The surface covered by this nanobody comprises one face of a helix, portions of two strands and nearby loops, including the C-terminal tail, of an Hsp70 family protein from Candidatus Methanomassiliicoccus intestinalis.

Target sequence: MKVYLGIDLGTTNSCISRITDMEDEPRVIETSASDKHTLPSVVSYEEDGIVVGDIAKQYLFDVKHKNKTIKLAKMYMGSEKRWKINENLSVTPVDVSAEVLKKLMEHYKNQYGNESYECIITCPANYMENKKILFWKQQKLLEFQLKVF

Starting nanobody, a VHH of 126 residues: QVQLVESGGGLVQAGGSLRLSCAVSGRTDDINTMGWFRQAPGKEREFVAGILLVFDATYVADSAKGRFTISRDNAKNSVYLQMDSLKPEDTALYYCAASRELLARGIKNSAKYDYWGQGTQVTVSS

Co-folded model of the target and the binder:
């Protein structure tokens, strides 16, 4: 059985799907309590840890947390943009996007364990930033991407 | 289990160039971050360059910025360190390292890397 993961790192929301060569359709992996299909692309750098998704999204509207909470990082990929969190911490669009991706993978691993997989990361068609789609071990991943996203 | 094998080290004159290679074998689908570290005699191991495979995003230590370039070849499961304008201070044992984590901010932290090669010696003469 070959396992393929499709990841959409969206500007506002991100998602992860799984398909095997034994299946005709991909399955979206549950990543959010408020929306089973997507994870908010929001990251908060709290003193006791990094928070990603629904809770971080709520922090955008909380005075105590909003200054350390980042949204829309995908729009700045490839730029010199930095967010200063505190005197000792600045983060880049890549840093923030990495946390979103790590959270998606955490949800996958919690549901499926440690599988051998091939992974494609896609951008929406209307996204014009010069970002690479990762084509690690390429050909089935491209077919999966075209079907899912 | 992941295995890392470095090559391309050697003796070179100051101002010269070398290209280090790291061949990655085994369970490579678990690897999300690759890094190059070096250790000179009597010094602690230090970060040289790293790459986040998913974003093709590269990081280079300040001491090597503008001189060293990290890249990869997915078809060959290999990562490269192109070293230009070499100085005697670059003399060290160079290690390839891999992490199952997507390290981003932690890319410079050697303790975050799960797999290490045996190292390849680079010697830069005056």
């Amino acid at each position: 059985m070959k396992v393929y993961l499709g990841i959409d790192l969206g500007t506002t929301n991100s998602c992860i799907s799984r398909i095997t060569d034994m299946e005709d359709e991909p399955r979206v992996i549950e990543t959010s309590a408020s929306d089973k299909h997507t994870l908010p692309s929001v990251v908060s750098y709290e003193e006791d840890g990094i928070v990603v998704g629904d809770i971080a999204k709520q922090y955008l509207f909380d005075v105590k947390h909003k200054n350390k909470t980042i949204k829309l990082a995908k729009m700045y990929m490839g730029s010199e943009k930095r967010w200063k969190i505190n005197e000792n911490l600045s983060v880049t669009p890549v840093d923030v996007s990495a946390e979103v991706l790590k959270k998606l993978m955490e949800h996958y691993k919690n549901q499926y364990g440690n599988e051998s997989y091939e992974c494609i990361i896609t951008c929406p068609a209307n996204y014009m930033e010069n970002k690479k789609i990762l084509f690690w071990k390429q050909q089935k991943l491209l077919e999966f991407q075209l079907k899912v996203f | 289990q992941v295995q890392l094998v470095e090559s391309g080290g050697g003796l070179v004159q100051a101002g010269g160039s070398l290209r280090l290679s790291c061949a990655v074998s085994g369970r490579t689908d678990d690897i999300n971050t690759m890094g190059w570290f070096r250790q000179a005699p009597g010094k602690e191991r230090e970060f040289v360059a790293g790459i986040l495979l998913v974003f093709d995003a590269t990081y280079v230590a300040d001491s090597a910025k503008g001189r060293f370039t990290i890249s990869r070849d997915n078809a060959k499961n290999s990562v490269y360190l192109q070293m230009d304008s070499l100085k005697p201070e670059d003399t060290a044992l160079y290690y390839c390292a891999a992490s199952r984590e997507l390290l981003a901010r932690g890319i410079k932290n050697s303790a975050k890397y799960d797999y290490w090669g045996q190292g390849t010696q680079v010697t830069v003469s005056s």

Every structure and binding effect described here was computed, and none was measured. Residues are numbered sequentially along each chain, not by an antibody scheme, and all mutations were in the binder.

## Step 1: p.Arg105Asn

Arg105 lay in CDR3 and had no assignable contacts, since the starting design could not be placed reliably on the target. Swapping in asparagine was predicted to make a stronger binder, and the variant became the running best. Asn105 rested against the target's Asp95. Arginine might seem the natural partner for an aspartate, but a shorter side chain may have fitted more easily.

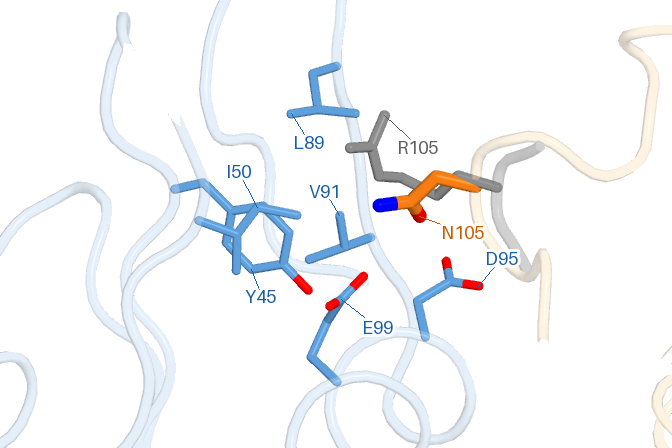
The p.Arg105Asn site near target Ile50, Asp95 and Glu99, with the old side chain gray, the new one orange and target residues blue. In every panel, a dashed line is a polar contact in that particular model; some don't hold up in repeat predictions, and the text doesn't count them.

## Step 2: p.Asn32Phe

Asn32, in CDR1, made no consistent contact with the target. When phenylalanine was introduced, the prediction was looser binding, and the mutation was set aside. The variant had no dependable pose, so contacts could not explain the loss.

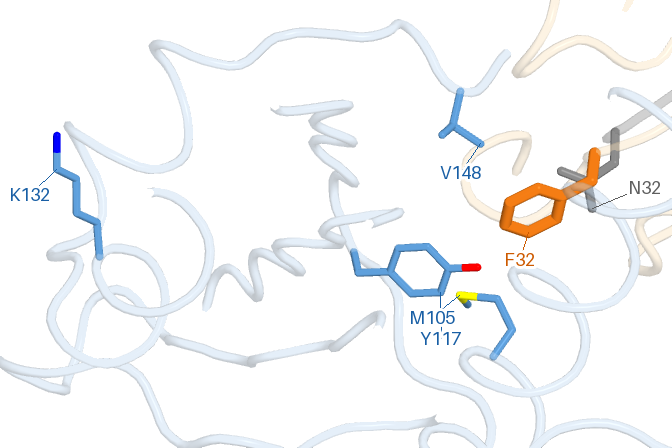
The p.Asn32Phe site with target Met105, Tyr117, Lys132 and Val148.

## Step 3: p.Ala104Lys

Ala104 of CDR3 lay against the target's Asp95. Of the running best and the lysine variant, the better predicted binder was the running best, by a wide margin. The variant could not be placed with confidence. Despite its complementary charge, lysine was probably too long for a spot occupied by a methyl group.

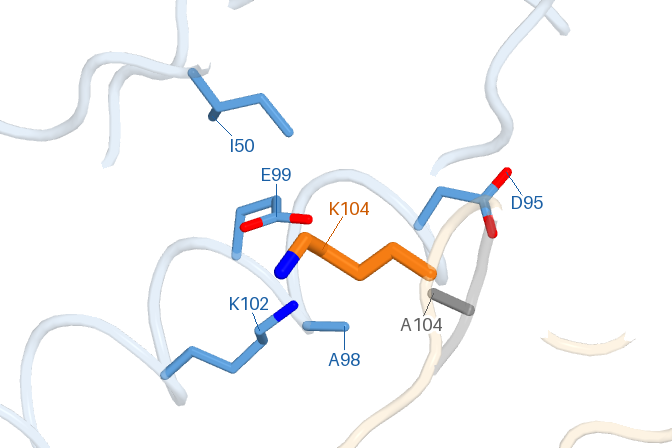
The p.Ala104Lys variant laid onto the earlier pose, near target Asp95, Ala98 and Glu99.

## Step 4: p.Asn32Phe + p.Leu102Ile

Asn32 still lacked a steady partner, while Leu102 of CDR3 packed on the target's Ala98, Leu101 and Lys102, with a backbone hydrogen bond to that lysine. Predicted affinity improved, and both mutations were carried forward.

In a shifted pose, Phe32 met target Met105, and Ile102 kept the packing but not the hydrogen bond. Binder Asp29 gained a hydrogen bond to the backbone of target Tyr117, while binder Asn105 left Asp95. Phenylalanine alone had been unfavorable, so isoleucine may have seated the binder where the ring could be useful, though it was never tried by itself.

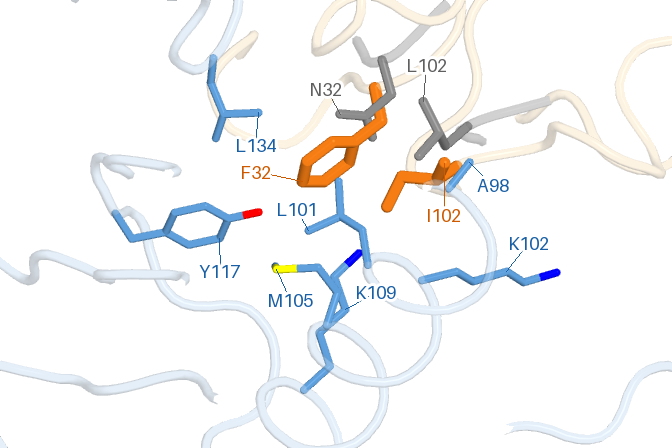
The p.Asn32Phe + p.Leu102Ile sites with target Ala98, Leu101, Lys102, Met105 and Tyr117.

## Step 5: p.Phe32Gln

Phe32 was packed against the target's Met105. The glutamine form was predicted to grip the target less tightly, so phenylalanine stayed. Gln32 only grazed target Tyr117, and as the pose moved, the binder lost Asp29's hydrogen bond and Ile102's packing on Lys102. In this background, a nonpolar ring apparently suited the methionine better than a polar amide did.

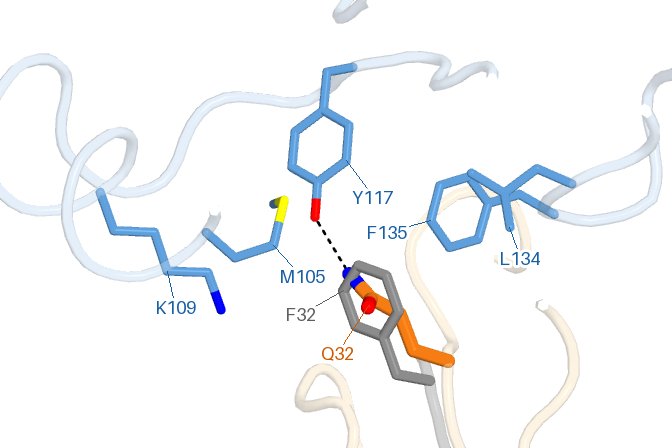
The p.Phe32Gln site with target Met105, Lys109 and Tyr117.

## Step 6: p.Asn105Ala

The binder's Asn105 now leaned on target Ile50. Swapping in alanine gave a stronger predicted binder and a new running best. Ala105 hydrogen-bonded through its backbone to target Glu99, and Phe32 added packing on Tyr117. Trimming the side chain may have let the main chain approach the helix.

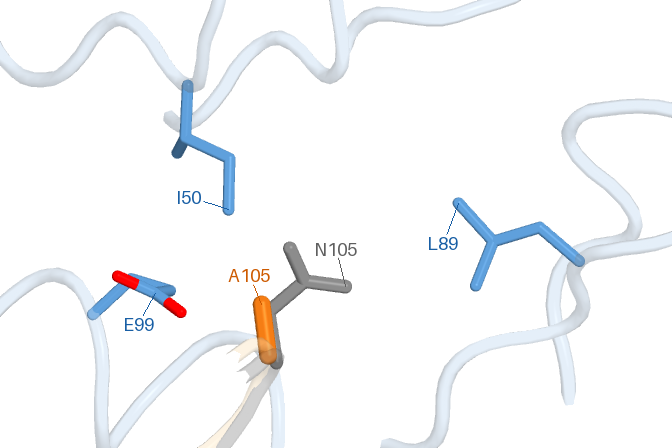
The p.Asn105Ala site with target Ile50, Leu89 and Glu99.

## Step 7: p.Tyr59Arg

Tyr59 of CDR2 formed a hydrogen bond with the target's Asp95. With arginine introduced, computed binding was much looser, and tyrosine was retained. Arg59 did make a salt bridge to Asp95, and Ala104 gained packing there. However, the pose shifted, taking binder Asp30 and Phe32 off Tyr117 and binder Phe55 off Val94. The ion pair seemingly could not repay what was lost elsewhere.

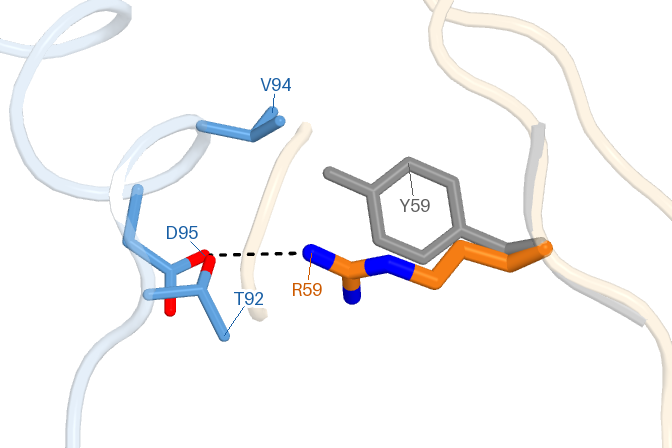
The p.Tyr59Arg site with target Thr92, Val94 and Asp95, the old binder laid onto the new pose.

## Step 8: p.Ile31Phe + p.Phe32Glu

In CDR1, Ile31 had no regular partner, whereas Phe32 touched target Met105 and Tyr117. Between this variant and the running best, the prediction strongly favored the running best.

Phe31 found no partner either, and Glu32 traded the ring's packing for a hydrogen bond to Tyr117. The binder shifted, losing the contacts of Asp30 with Tyr117, Phe55 with Val94 and Ile102 with Ala98. Removing the ring was a plausible cause, given step 5, but the two mutations were not separated.

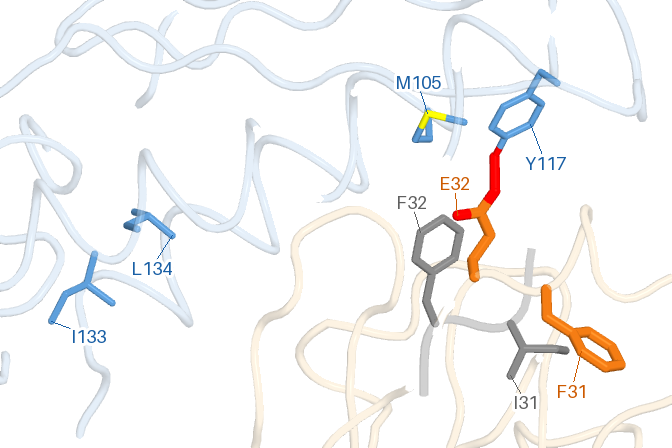
The p.Ile31Phe + p.Phe32Glu sites with target Met105, Tyr117, Ile133 and Leu134.

## Step 9: p.Ala104Gly

Ala104 was by now only brushing the target's Asp95, Ala98 and Glu99. Predicted affinity with glycine was severely compromised, and alanine remained. Gly104 kept a faint contact with Asp95, but the pose changed and Ala105's backbone bond to Glu99 disappeared, along with packing by Asp30 on Tyr117 and Ile102 on Met105. Glycine's flexibility may have unsettled CDR3, so even a lightly touching methyl group could matter.

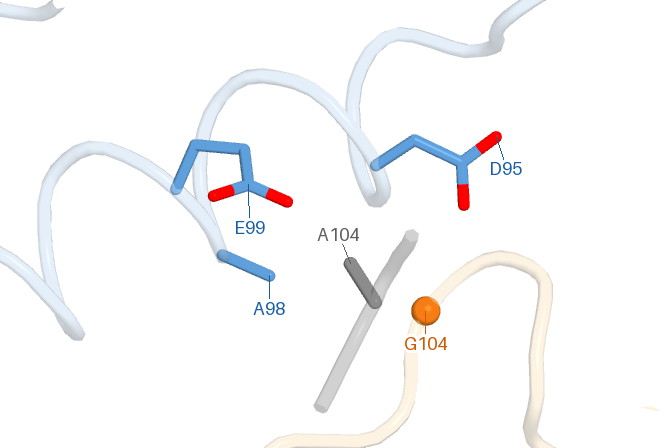
The p.Ala104Gly site with target Asp95, Ala98 and Glu99.

## Step 10: p.Phe55Leu

Phe55 of CDR2 reached across the target's Leu9, Met77, Val94, Ser97, Ala98 and Leu101. The leucine form was modelled to grip more tightly and became the running best.

Leu55 kept only Ser97, Ala98 and Leu101, but the binder settled differently. Its Val54 gained target Ile120, and Asp29 took up packing and a backbone hydrogen bond with Tyr117. Asp30 and Phe32 left that tyrosine, and Tyr59 lost its bond to Asp95. The smaller hydrophobic side chain probably let its neighbors fit better.

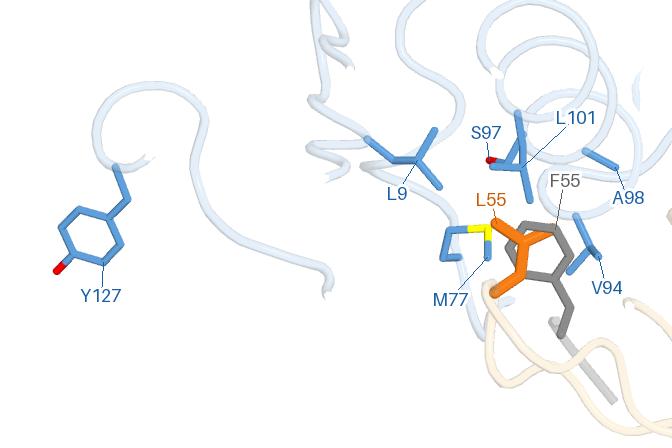
The p.Phe55Leu site with target Leu9, Met77, Val94, Ser97, Ala98 and Leu101.

## Step 11: p.Val54Asp

Val54, in CDR2, sat against target Leu101 and Ile120. Swapping in aspartate left a far weaker predicted binder, which was dropped. No reliable pose emerged, most likely because a carboxylate would have to shed water beside two nonpolar side chains that offer nothing in return.

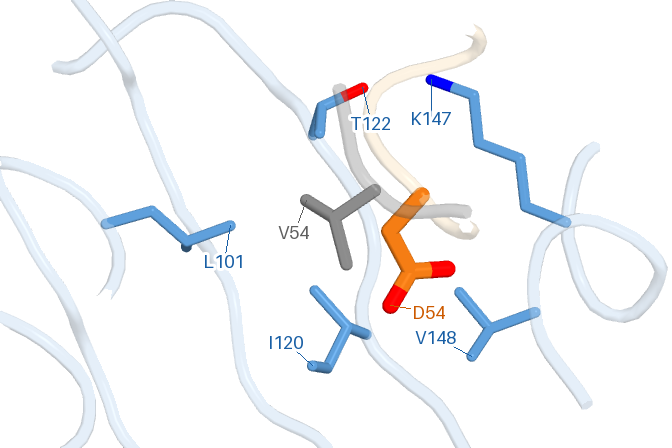
The p.Val54Asp variant laid onto the earlier pose, near target Leu101, Ile120 and Val148.

## Step 12: p.Ala104Ser

In the current pose, Ala104 packed on the target's Asp95. Introducing serine held predicted binding about steady, and the running best kept alanine. Ser104 preserved the packing and added a hydrogen bond to Asp95. Framework Asn74 gained contact with target Gln145, while Ile102 lost its backbone bond to Lys102. Together with lysine and glycine, this suggested that the position needed a small side chain, polar or not.

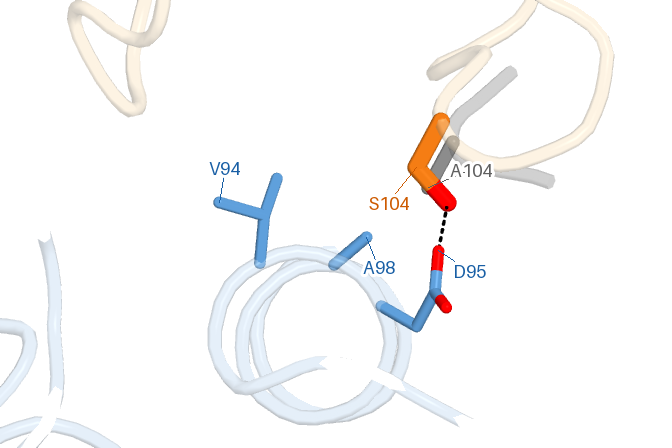
The p.Ala104Ser site with target Val94, Asp95 and Ala98.

## Step 13: p.Asp29Leu + p.Ala57Leu

Asp29 of CDR1 held target Tyr117 through packing and a backbone hydrogen bond, and Ala57 of CDR2 touched target Val94. Of the two designs, the running best was by far the better predicted binder. The variant had no trustworthy pose. Leucine might have disturbed CDR1 or crowded Val94, but neither mutation could be singled out.

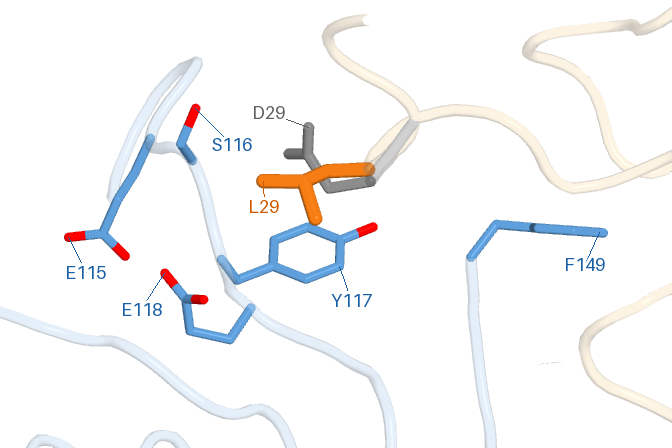
The p.Asp29Leu site laid onto the earlier pose, near target Ser116, Tyr117 and Glu118.

## Step 14: p.Val54Leu + p.Ala105His

Val54 contacted target Leu101 and Ile120, and the backbone of binder Ala105 was now hydrogen-bonded to Asp95. Computed affinity for the pair was compromised, and neither mutation was kept.

Leu54 retained Ile120 but exchanged Leu101 for Val148, while His105 merely skimmed target Leu89 and Asp95. Binder Tyr59 gained packing on Val94, but Asn74 lost its hold on target Lys147. Extra bulk at either position could have been responsible.

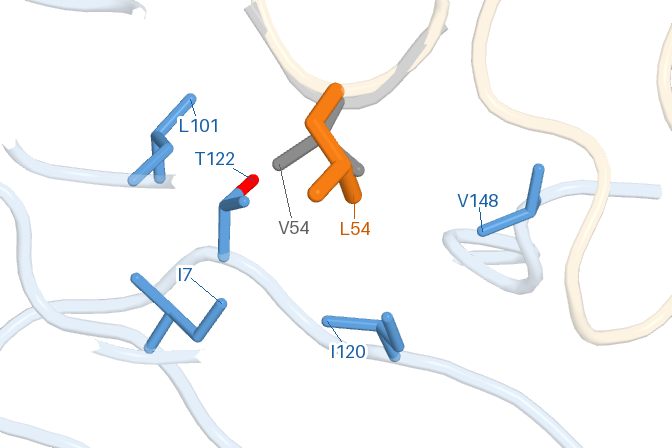
The p.Val54Leu site with target Leu101, Ile120 and Val148.

## Step 15: p.Ile102Met

The binder's Ile102 packed on target Ala98, Leu101 and Lys102, with a backbone hydrogen bond to the lysine. The methionine form was predicted to grip far less tightly and was not adopted. Met102 kept the bond but traded Ala98 for Met105, and binder Asp30 gained a salt bridge to target Lys109. These changes hardly explained so large a loss, though a flexible chain may have braced the helix less well than branched isoleucine.

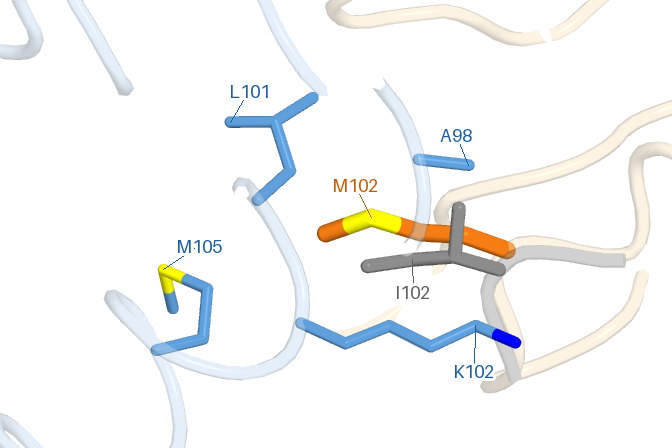
The p.Ile102Met site with target Ala98, Leu101, Lys102 and Met105.

## Step 16: p.Ile102Trp

Ile102 again began against target Ala98, Leu101 and Lys102. Swapping in tryptophan made a much weaker predicted binder, so isoleucine stayed. The variant could not be positioned reliably, perhaps because the indole was too large for this stretch of helix.

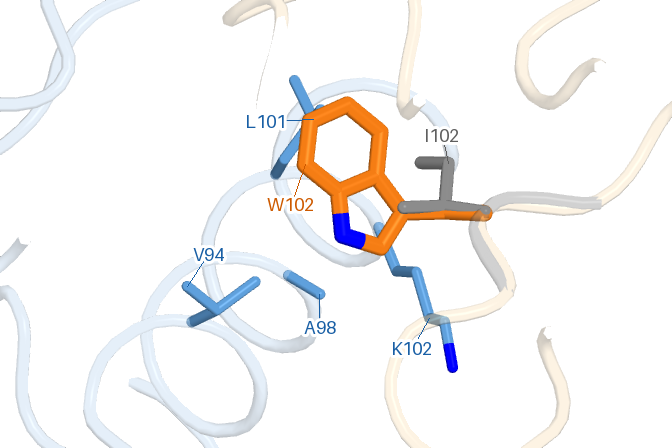
The p.Ile102Trp variant laid onto the earlier pose, near target Val94, Ala98, Leu101 and Lys102.

## The design and its target

The overall best design came from step 10 and carried p.Asn32Phe + p.Phe55Leu + p.Leu102Ile + p.Arg105Ala. Its predicted binding was far better than that of the start, and its interface was modelled with confidence.

Final sequence: QVQLVESGGGLVQAGGSLRLSCAVSGRTDDIFTMGWFRQAPGKEREFVAGILLVLDATYVADSAKGRFTISRDNAKNSVYLQMDSLKPEDTALYYCAASREILAAGIKNSAKYDYWGQGTQVTVSS

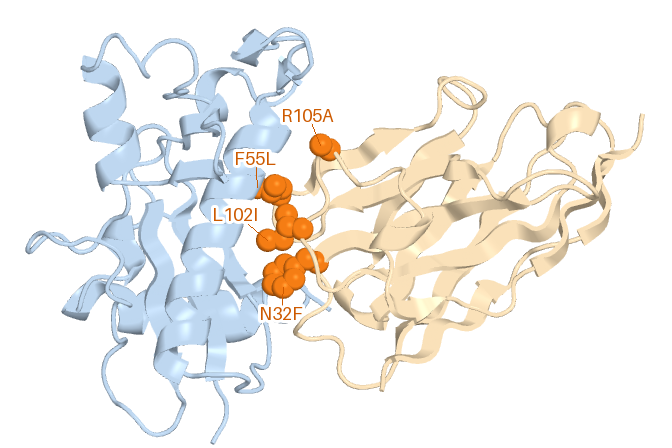
The final complex, with the target pale blue, the binder pale orange and side chains that differ from the start as orange spheres.

The predictions favored compact hydrophobic side chains around the target's Ala98, Leu101 and Ile120, supplied by binder Val54, Leu55 and Ile102. Alongside Ile102, binder Phe32 was favored, covering target Met105 and Ile120. Near target Asp95, small residues were preferred: alanine or serine at binder position 104, and alanine at 105, where the backbone made the hydrogen bond.

The modelled interface also included contacts never tested individually. Binder Arg27 and Asp29 held the target loop from Asn114 to Tyr117, Ala57 touched Val94, and Asn74 held Lys147. Binder Val24, Met34, Leu53, Asn77 and Val79 surrounded the target's terminal Phe149.

The predictions argued against a charge at binder position 54, polar replacements for Phe32, glycine at 104, methionine or tryptophan at 102, and long basic side chains facing Asp95. Overall, they favored a close fit across the whole surface over an added salt bridge or a larger side chain.